# Recognition of an Intestinimonas helix-turn-helix protein by an antibody Fv

The target was a helix-turn-helix domain-containing protein from Intestinimonas: MSEGFLERLKRLRKARKLSQERLAEAIGISYSAYRRYESGERDMPLTVAVRLADLFQVSLDELAGRKG

The starting heavy and light chains, each numbered sequentially, were: VH: QVQLVESGGGVVQPGRSLRLSCAASGFTFSDYGMHWVRQTPDRGLEWVAIIDGNADDNFYADSVKGRFTISRDNYKNTLYLQMNSLRAEDTAVYFCARNPEGVPGDLTIGYWGQGTLVTVSS VL: DIQMTQSPSTLSASVGDRVTITCRASQSVLIFLAWYQQKPGKAPKLLIYKASNLQTGVPSRFSGSGSGTEFTLTISGLQPDDFVTYYCLQDLTGYTFGQGTKVEIK

Modelled complex:
Amino acid sequence: MSEGFLERLKRLRKARKLSQERLAEAIGISYSAYRRYESGERDMPLTVAVRLADLFQVSLDELAGRKG
Amino acid sequence: QVQLVESGGGVVQPGRSLRLSCAASGFTFSDYGMHWVRQTPDRGLEWVAIIDGNADDNFYADSVKGRFTISRDNYKNTLYLQMNSLRAEDTAVYFCARNPEGVPGDLTIGYWGQGTLVTVSS
Amino acid sequence: DIQMTQSPSTLSASVGDRVTITCRASQSVLIFLAWYQQKPGKAPKLLIYKASNLQTGVPSRFSGSGSGTEFTLTISGLQPDDFVTYYCLQDLTGYTFGQGTKVEIK
Repeated sequence: MSEGFLERLKRLRKARKLSQERLAEAIGISYSAYRRYESGERDMPLTVAVRLADLFQVSLDELAGRKG
Repeated sequence: QVQLVESGGGVVQPGRSLRLSCAASGFTFSDYGMHWVRQTPDRGLEWVAIIDGNADDNFYADSVKGRFTISRDNYKNTLYLQMNSLRAEDTAVYFCARNPEGVPGDLTIGYWGQGTLVTVSS
Repeated sequence: DIQMTQSPSTLSASVGDRVTITCRASQSVLIFLAWYQQKPGKAPKLLIYKASNLQTGVPSRFSGSGSGTEFTLTISGLQPDDFVTYYCLQDLTGYTFGQGTKVEIK
């Protein structure tokens, strides 16, 4: 995932006062996996990105930093 | 046995600063997220701040953001709350608290200390 | 921020009664709701976390249910020590306590 995507992800999570552990639990993945996704150590699957968009109530385009 | 002991409360004038400490024992301190929570008779319980075990993330209630700083020293097993620009509405009993489970685990507010009273009055 | 509303604010009951306290969130908190008991002059004590999980050492007469925006704490067979104040807490996005429910002896 791009650095811009990860920066937006962190901003959205922190704006909602969500820990990485709570967010991982809310979307049904392990904390270890989420930590690696957010750090950029491991590429995030599309299915996880969809769950994040749903949790944050934003579109995939907004999460990815695309217009519209 | 989990023990959390707050200290540093007292009476201060508005605009002044105060630092609270919470000494932790009976568990591996760095494995747990820690909270500050305050309480008044008229406003009830109000969460103030959280810091995770690695001190990578911290979050604040909007009412204290920019004035209060949560921190921890994992070597000394101590949690801190630096309270600057104190206001009369910051008067409360301040509790230190730990998550009920370590990482990975539940991140609610689990075990609580006895509290320390902070009074901000002119 | 998510607002939490408890009802009732005060509840009168007798020893042995079954009582229910309700907490409503202004938006979904999924299952991330906890219940606390607080005795006068003491710190709150965690009873229930993630809507229905009983914290270690809490008597089984306490139970929690619900998801989304509506949650209940049920006390089956009230004991003398249960006539105290109860709070809910949402812990999905930030941390927001309800205003409390005082359980009083009738």

Nothing was measured in a laboratory: every structure was predicted, and every effect was judged from the computed interface.

## Heavy position 59, light position 94 and the surrounding loops

The first candidate had methionine in place of heavy Phe59 and aspartate in place of light Gly94. The modelled interface deteriorated sharply. Phe59, in CDR-H2, had rested against target Lys14, Lys17 and Leu18, while Gly94, in CDR-L3, had formed a backbone-to-backbone hydrogen bond with target Arg16. The candidate could not be placed reliably, so its own contacts were unknown.

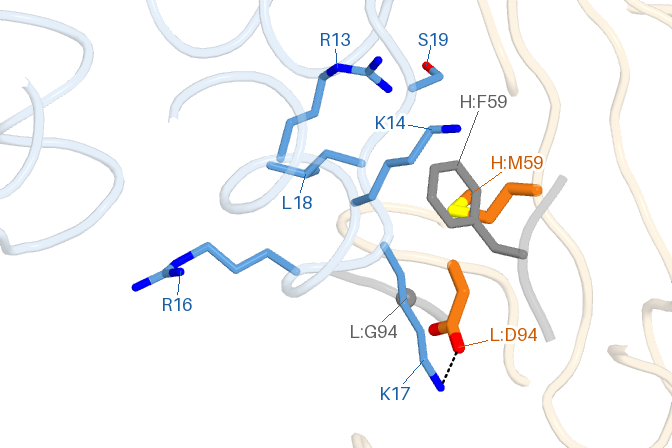
Methionine in place of heavy Phe59 and aspartate in place of light Gly94, with old side chains gray, new ones orange and target residues, including Lys14, Arg16 and Lys17, blue. Each close-up shows one of several predicted models, with close polar atoms joined by dashes; the text counts only contacts that most of the models share.

Next came alanine in place of heavy Val103, isoleucine in place of light Leu30 and leucine in place of light Gly94. The predicted effect was negative, with no dependable binding arrangement. Val103 had lacked a steady partner, and Leu30 had only grazed target Ala26 and Leu55. Gly94 was thus a plausible suspect, since glycine permits backbone shapes that other residues resist.

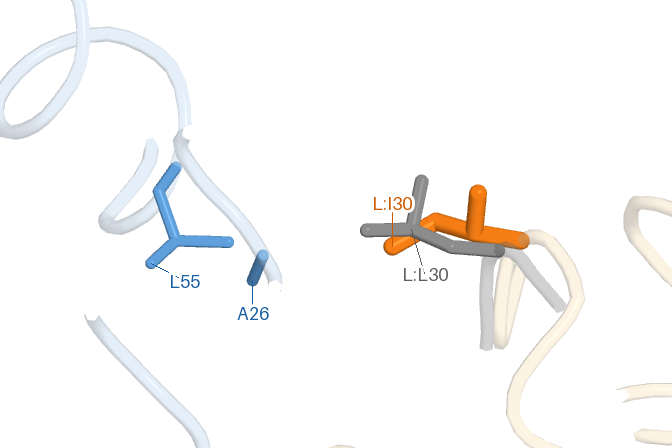
Isoleucine in place of light Leu30, laid onto the parent's pose beside target Ala26 and Leu55.

Tyrosine in place of heavy Phe59, with methionine in place of heavy Val103, was predicted to be deleterious. The added hydroxyl may have fitted poorly where the ring met target Lys14, Lys17 and Leu18. However, the candidate's position was uncertain, and the longer side chain in CDR-H3 could also have mattered.

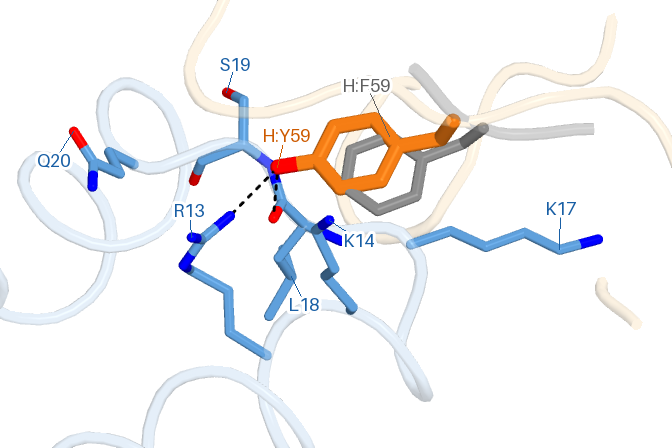
Tyrosine in place of heavy Phe59, near target Lys14, Lys17 and Leu18.

With glutamine in place of heavy Asp57 and threonine in place of light Leu92, the Fv was expected to be a weaker binder. Asp57 had formed salt bridges with target Arg13 and Lys14, which a neutral amide cannot reproduce, whereas Leu92 had merely brushed target Leu18, Arg22 and Ala26. Lost charge pairing was a reasonable explanation, although no trustworthy structure supported it.

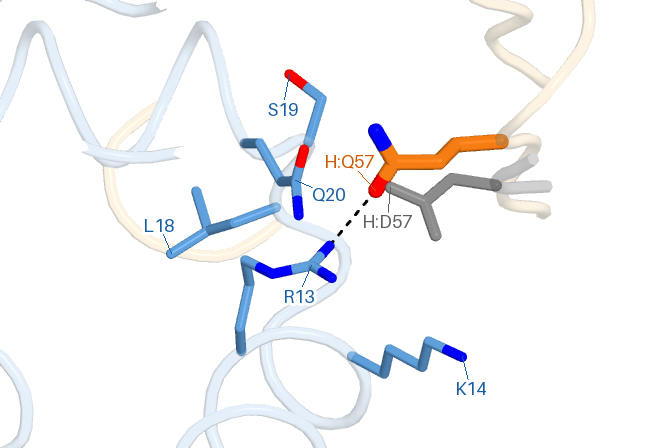
Glutamine in place of heavy Asp57, near target Arg13 and Lys14.

Another candidate combined methionine in place of heavy Phe59, threonine in place of light Asp91 and asparagine in place of light Gly94. The modelled interface deteriorated, and its geometry was unresolved. Asp91 had held target Arg22 through a salt bridge and a backbone hydrogen bond. Threonine removed that charge, but its effect could not be separated from the loss of the ring and the glycine.

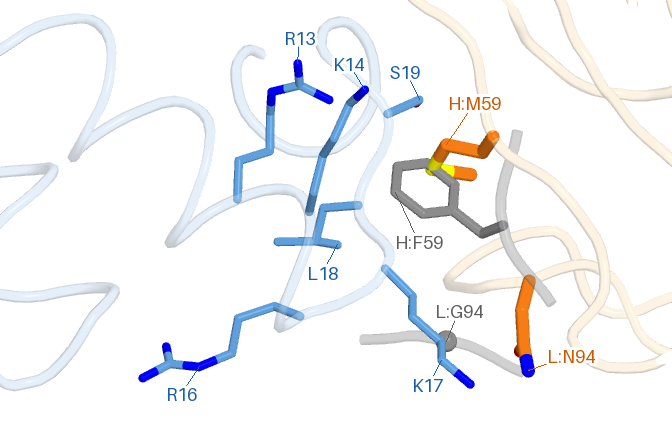
Methionine in place of heavy Phe59 and asparagine in place of light Gly94, near target Arg16, Lys17 and Leu18.

Glycine in place of heavy Phe59, aspartate in place of heavy Thr108 and proline in place of light Gly94 had a strongly negative predicted effect. No credible complex emerged. Glycine removed the packing side chain, and proline, rigid and lacking an amide hydrogen, may have disturbed the backbone bond to target Arg16. Thr108 had only skimmed target Arg22. The starting Fv remained the parent sequence.

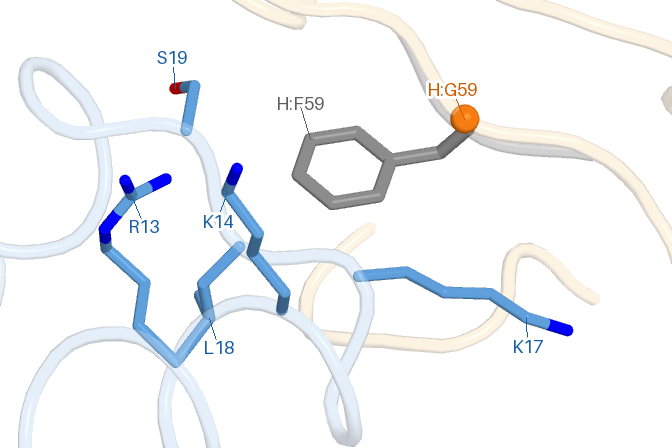
Glycine in place of heavy Phe59, laid onto the parent's pose near target Lys14, Lys17 and Leu18.

## The loops facing target Arg22 and Glu25

The light chain then received tyrosine in place of Lys50, glutamate in place of Asp91 and methionine in place of Thr93. The modelled interface improved greatly, and this became the parent sequence.

Met93 kept threonine's contacts with target Arg16 and Leu18 and also reached target Leu55, as suits a longer, nonpolar side chain. Glu91 retained the backbone hydrogen bond to target Arg22 without the salt bridge. In CDR-L2, position 50 traded its salt bridge to target Glu25 for glancing contact with Arg22 and Glu25. Elsewhere, light Asp1 paired with target Lys17 and heavy Phe59 reached target Ser19, although heavy Asp106 approached the like-charged target Glu21. Added nonpolar packing may have outweighed the lost salt bridges, but no mutation was tested alone.

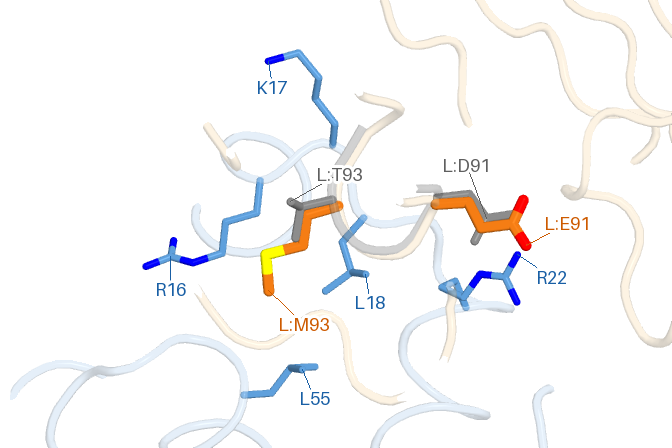
Methionine in place of light Thr93 and glutamate in place of light Asp91, with target Arg16, Leu18, Arg22 and Leu55.

Leucine in place of heavy Phe59, serine in place of heavy Leu107 and tyrosine in place of light Phe32 were together predicted to be deleterious. Leu59 kept the ring's partners. Ser107 exchanged packing against target Arg22 for hydrogen bonds to target Ser19 and Glu21, while Tyr32 hydrogen-bonded to target Glu25 but left Ala26. Heavy Trp47, light Leu30 and light Leu92 also lost packing contacts. The new polar bonds apparently failed to compensate, perhaps because such groups must first give up water.

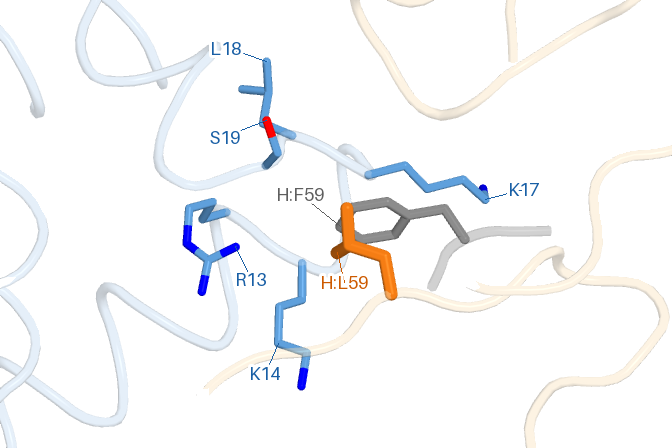
Leucine in place of heavy Phe59, beside target Lys14, Lys17, Leu18 and Ser19.

## The heavy-chain rim

Glutamate in place of heavy Asp57 and serine in place of heavy Val103 had a positive predicted effect, and both entered the parent sequence. Glu57 preserved the salt bridge to target Arg13, possibly with a more comfortable reach, while Ser103, like valine, had no steady partner. Light Tyr50 settled against target Glu25, and light Leu92 left target Leu18. These small shifts did not clearly explain the gain.

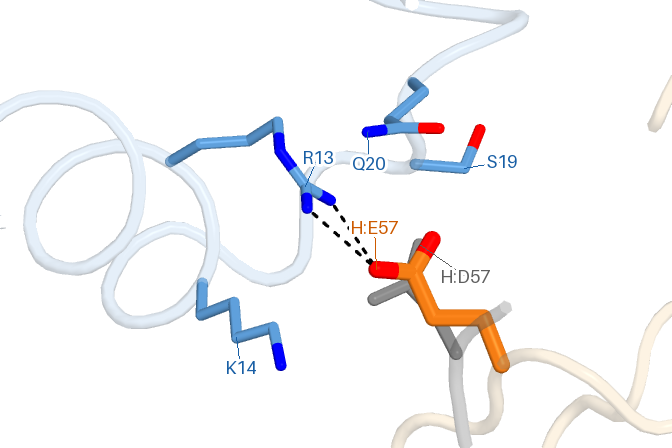
Glutamate in place of heavy Asp57, near target Arg13 and Lys14.

Aspartate in place of heavy Asn54, with leucine in place of heavy Pro100, was predicted to be neutral. Neither position steadily touched the target before or after. Heavy Ser103 gained a hydrogen bond to target Glu21 and light Leu92 met target Leu55, without evident benefit, and the parent sequence was retained.

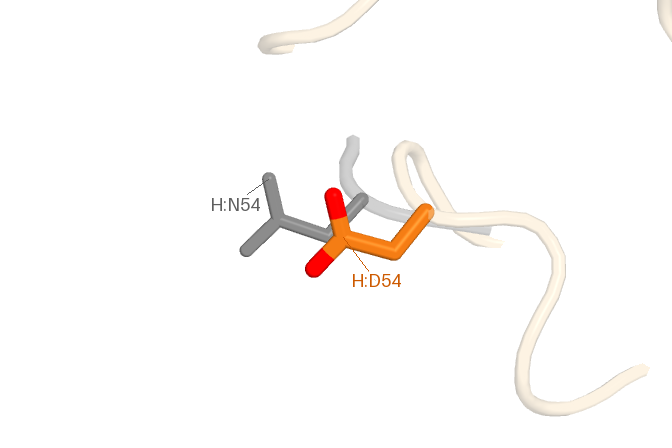
Aspartate in place of heavy Asn54, with no target residue near enough to draw.

## The aromatic contacts and their neighbours

A candidate bearing histidine in place of heavy Phe59, serine in place of heavy Thr108 and aspartate in place of light Glu91 was expected to be a much weaker binder. It could not be positioned with confidence. Aspartate at 91 had engaged target Arg22 in the starting Fv, and Thr108 hardly touched that residue. Suspicion therefore fell on the more polar histidine, which may have suited target Leu18 and the hydrocarbon stems of Lys14 and Lys17 poorly.

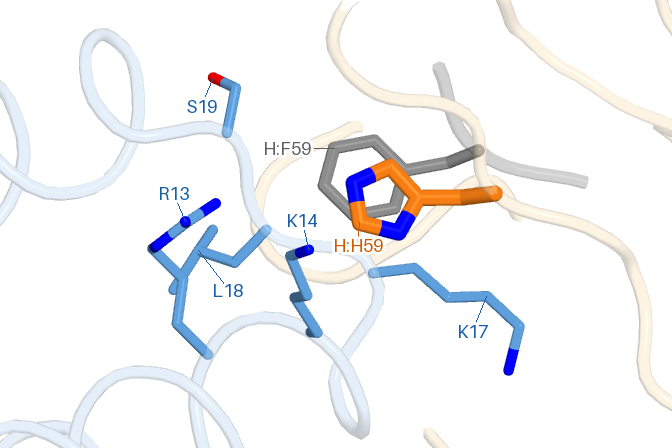
Histidine in place of heavy Phe59, near target Lys14, Lys17 and Leu18.

With isoleucine in place of light Phe32 and phenylalanine in place of light Leu92, the modelled interface deteriorated severely. The CDR-L1 ring had spanned target Arg22, Glu25 and Ala26, whereas Ile32 reached only Arg22. Position 92 shifted from target Arg22 to Leu18 and Ala26, and heavy Glu57 came near the like-charged target Glu38. A ring at 92 seemingly could not replace the one lying across the target helix.

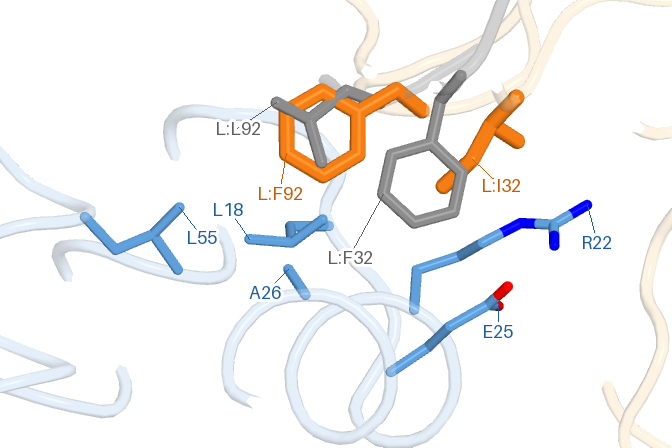
Phenylalanine in place of light Leu92 and isoleucine in place of light Phe32, with target Leu18, Arg22, Glu25 and Ala26.

## CDR-H3 and target Glu21

Aspartate in place of heavy Asn58, with leucine in place of heavy Pro100, was predicted to be beneficial and gave the new parent sequence. Neither position made steady target contact before or after, but heavy Ser103 and the backbone of heavy Gly105 gained hydrogen bonds to target Glu21. The Ser103 bond appeared in both Leu100 candidates, suggesting that removing proline let CDR-H3 adjust. Because the earlier pairing was neutral, Leu100 alone could not be credited.

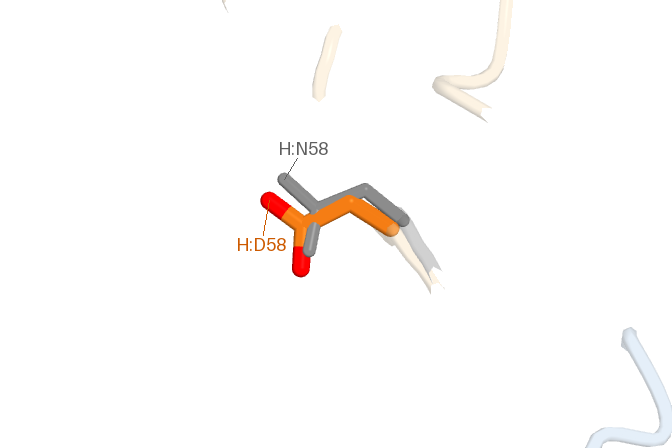
Aspartate in place of heavy Asn58, with no target residue close enough to show.

For tyrosine in place of heavy Leu107 and phenylalanine in place of light Leu30, the predicted effect was strongly negative. Leu107 had nestled against target Glu21 and Arg22, but Tyr107 scarcely met Arg22. Heavy Ser103 lost its bond to target Glu21, and light Tyr50 lost its hold on target Glu25. Phe30 kept target Ala26 and added Leu55, yet the bulkier pair may have displaced more useful contacts.

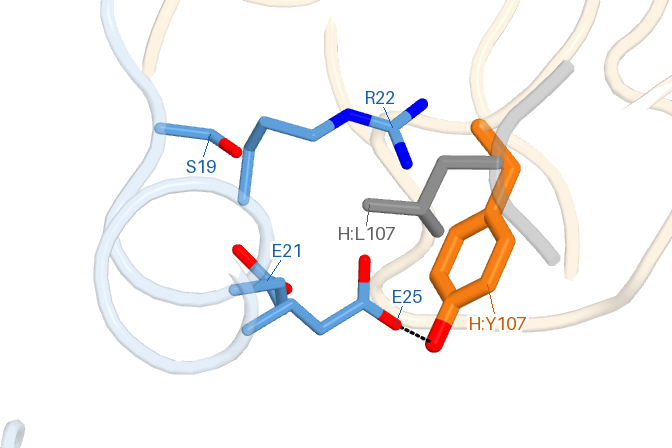
Tyrosine in place of heavy Leu107, near target Glu21, Arg22 and Glu25.

## The light-chain loops

Glycine in place of heavy Thr108, phenylalanine in place of light Tyr50 and arginine in place of light Gly94 made the modelled interface deteriorate greatly. The Fv adopted a different orientation. In the parent, Tyr50 had hydrogen-bonded to target Arg22 and Glu25, and the Gly94 backbone had by then paired with target Lys17. Now Phe50 lay against target Ala15, Arg94 grazed target Glu7 and Arg11, and Gly108 had no steady partner. Losing the hydroxyl or the glycine at 94 could have unsettled the original arrangement.

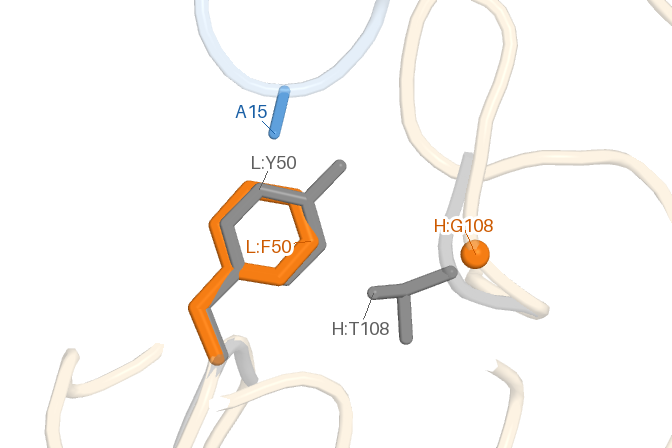
Phenylalanine in place of light Tyr50 and glycine in place of heavy Thr108, with the parent laid onto the new pose and target Ala15 drawn.

Glutamate in place of light Phe32 and tryptophan in place of light Met93 were predicted to be highly deleterious. Glu32 formed a salt bridge with target Arg22, but sacrificed the ring's packing and sat near the like-charged target Glu25. Trp93 kept target Arg16 and Leu55 while exchanging Leu18 for Phe56. Light Glu91 also bridged to target Arg22, but heavy Trp47, light Leu30 and light Tyr50 lost contacts. Extra charge pairing seemed a poor substitute for fit.

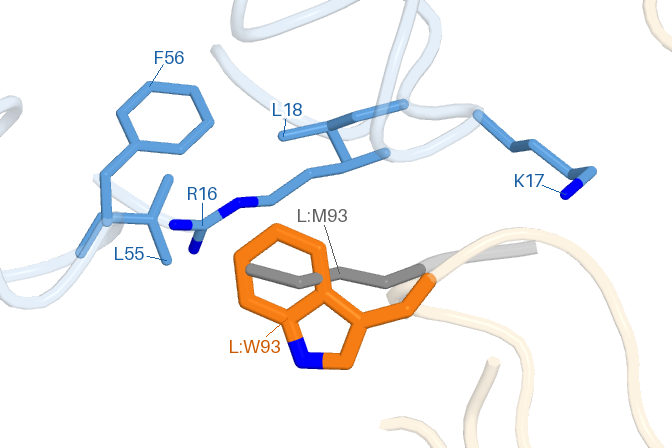
Tryptophan in place of light Met93, with target Arg16, Leu18, Leu55 and Phe56.

## The whole interface

The best design carried heavy Glu57, Asp58, Leu100 and Ser103 with light Tyr50, Glu91 and Met93. Its interface was confidently modelled, and it was expected to be a much stronger binder than the starting Fv.

Its sequence was: VH: QVQLVESGGGVVQPGRSLRLSCAASGFTFSDYGMHWVRQTPDRGLEWVAIIDGNADEDFYADSVKGRFTISRDNYKNTLYLQMNSLRAEDTAVYFCARNLEGSPGDLTIGYWGQGTLVTVSS VL: DIQMTQSPSTLSASVGDRVTITCRASQSVLIFLAWYQQKPGKAPKLLIYYASNLQTGVPSRFSGSGSGTEFTLTISGLQPDDFVTYYCLQELMGYTFGQGTKVEIK

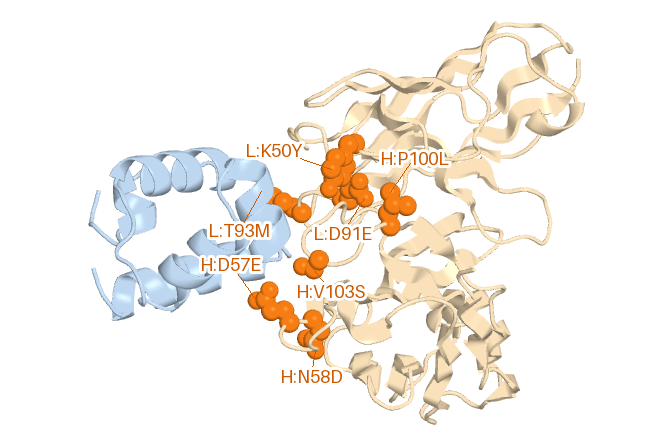
The final complex, with the target pale blue, the binder pale orange and side chains that differ from the start as orange spheres.

Around the target's Arg13 to Ser19 stretch, the predictions favored nonpolar packing bordered by acids. Heavy Phe59 and Trp47 supplied rings, light Met93 reached between target Leu18 and Leu55, and light Gly94 supplied a backbone hydrogen bond. Heavy Glu57 paired with target Arg13, and heavy Asp62 and light Asp1 with target Lys17.

Along the target helix from Glu21 to Ala26, they favored packing by light Phe32 and heavy Leu107, supported by hydrogen bonds from light Tyr50 and Glu91 and heavy Ser103 and Gly105.

They disfavored candidates that replaced heavy Phe59, heavy Leu107, light Phe32 or light Gly94, neutralized heavy position 57, or traded packing for polar contacts. Because mutations always came in groups, these preferences were inferred from combinations and remained unproven for any single position.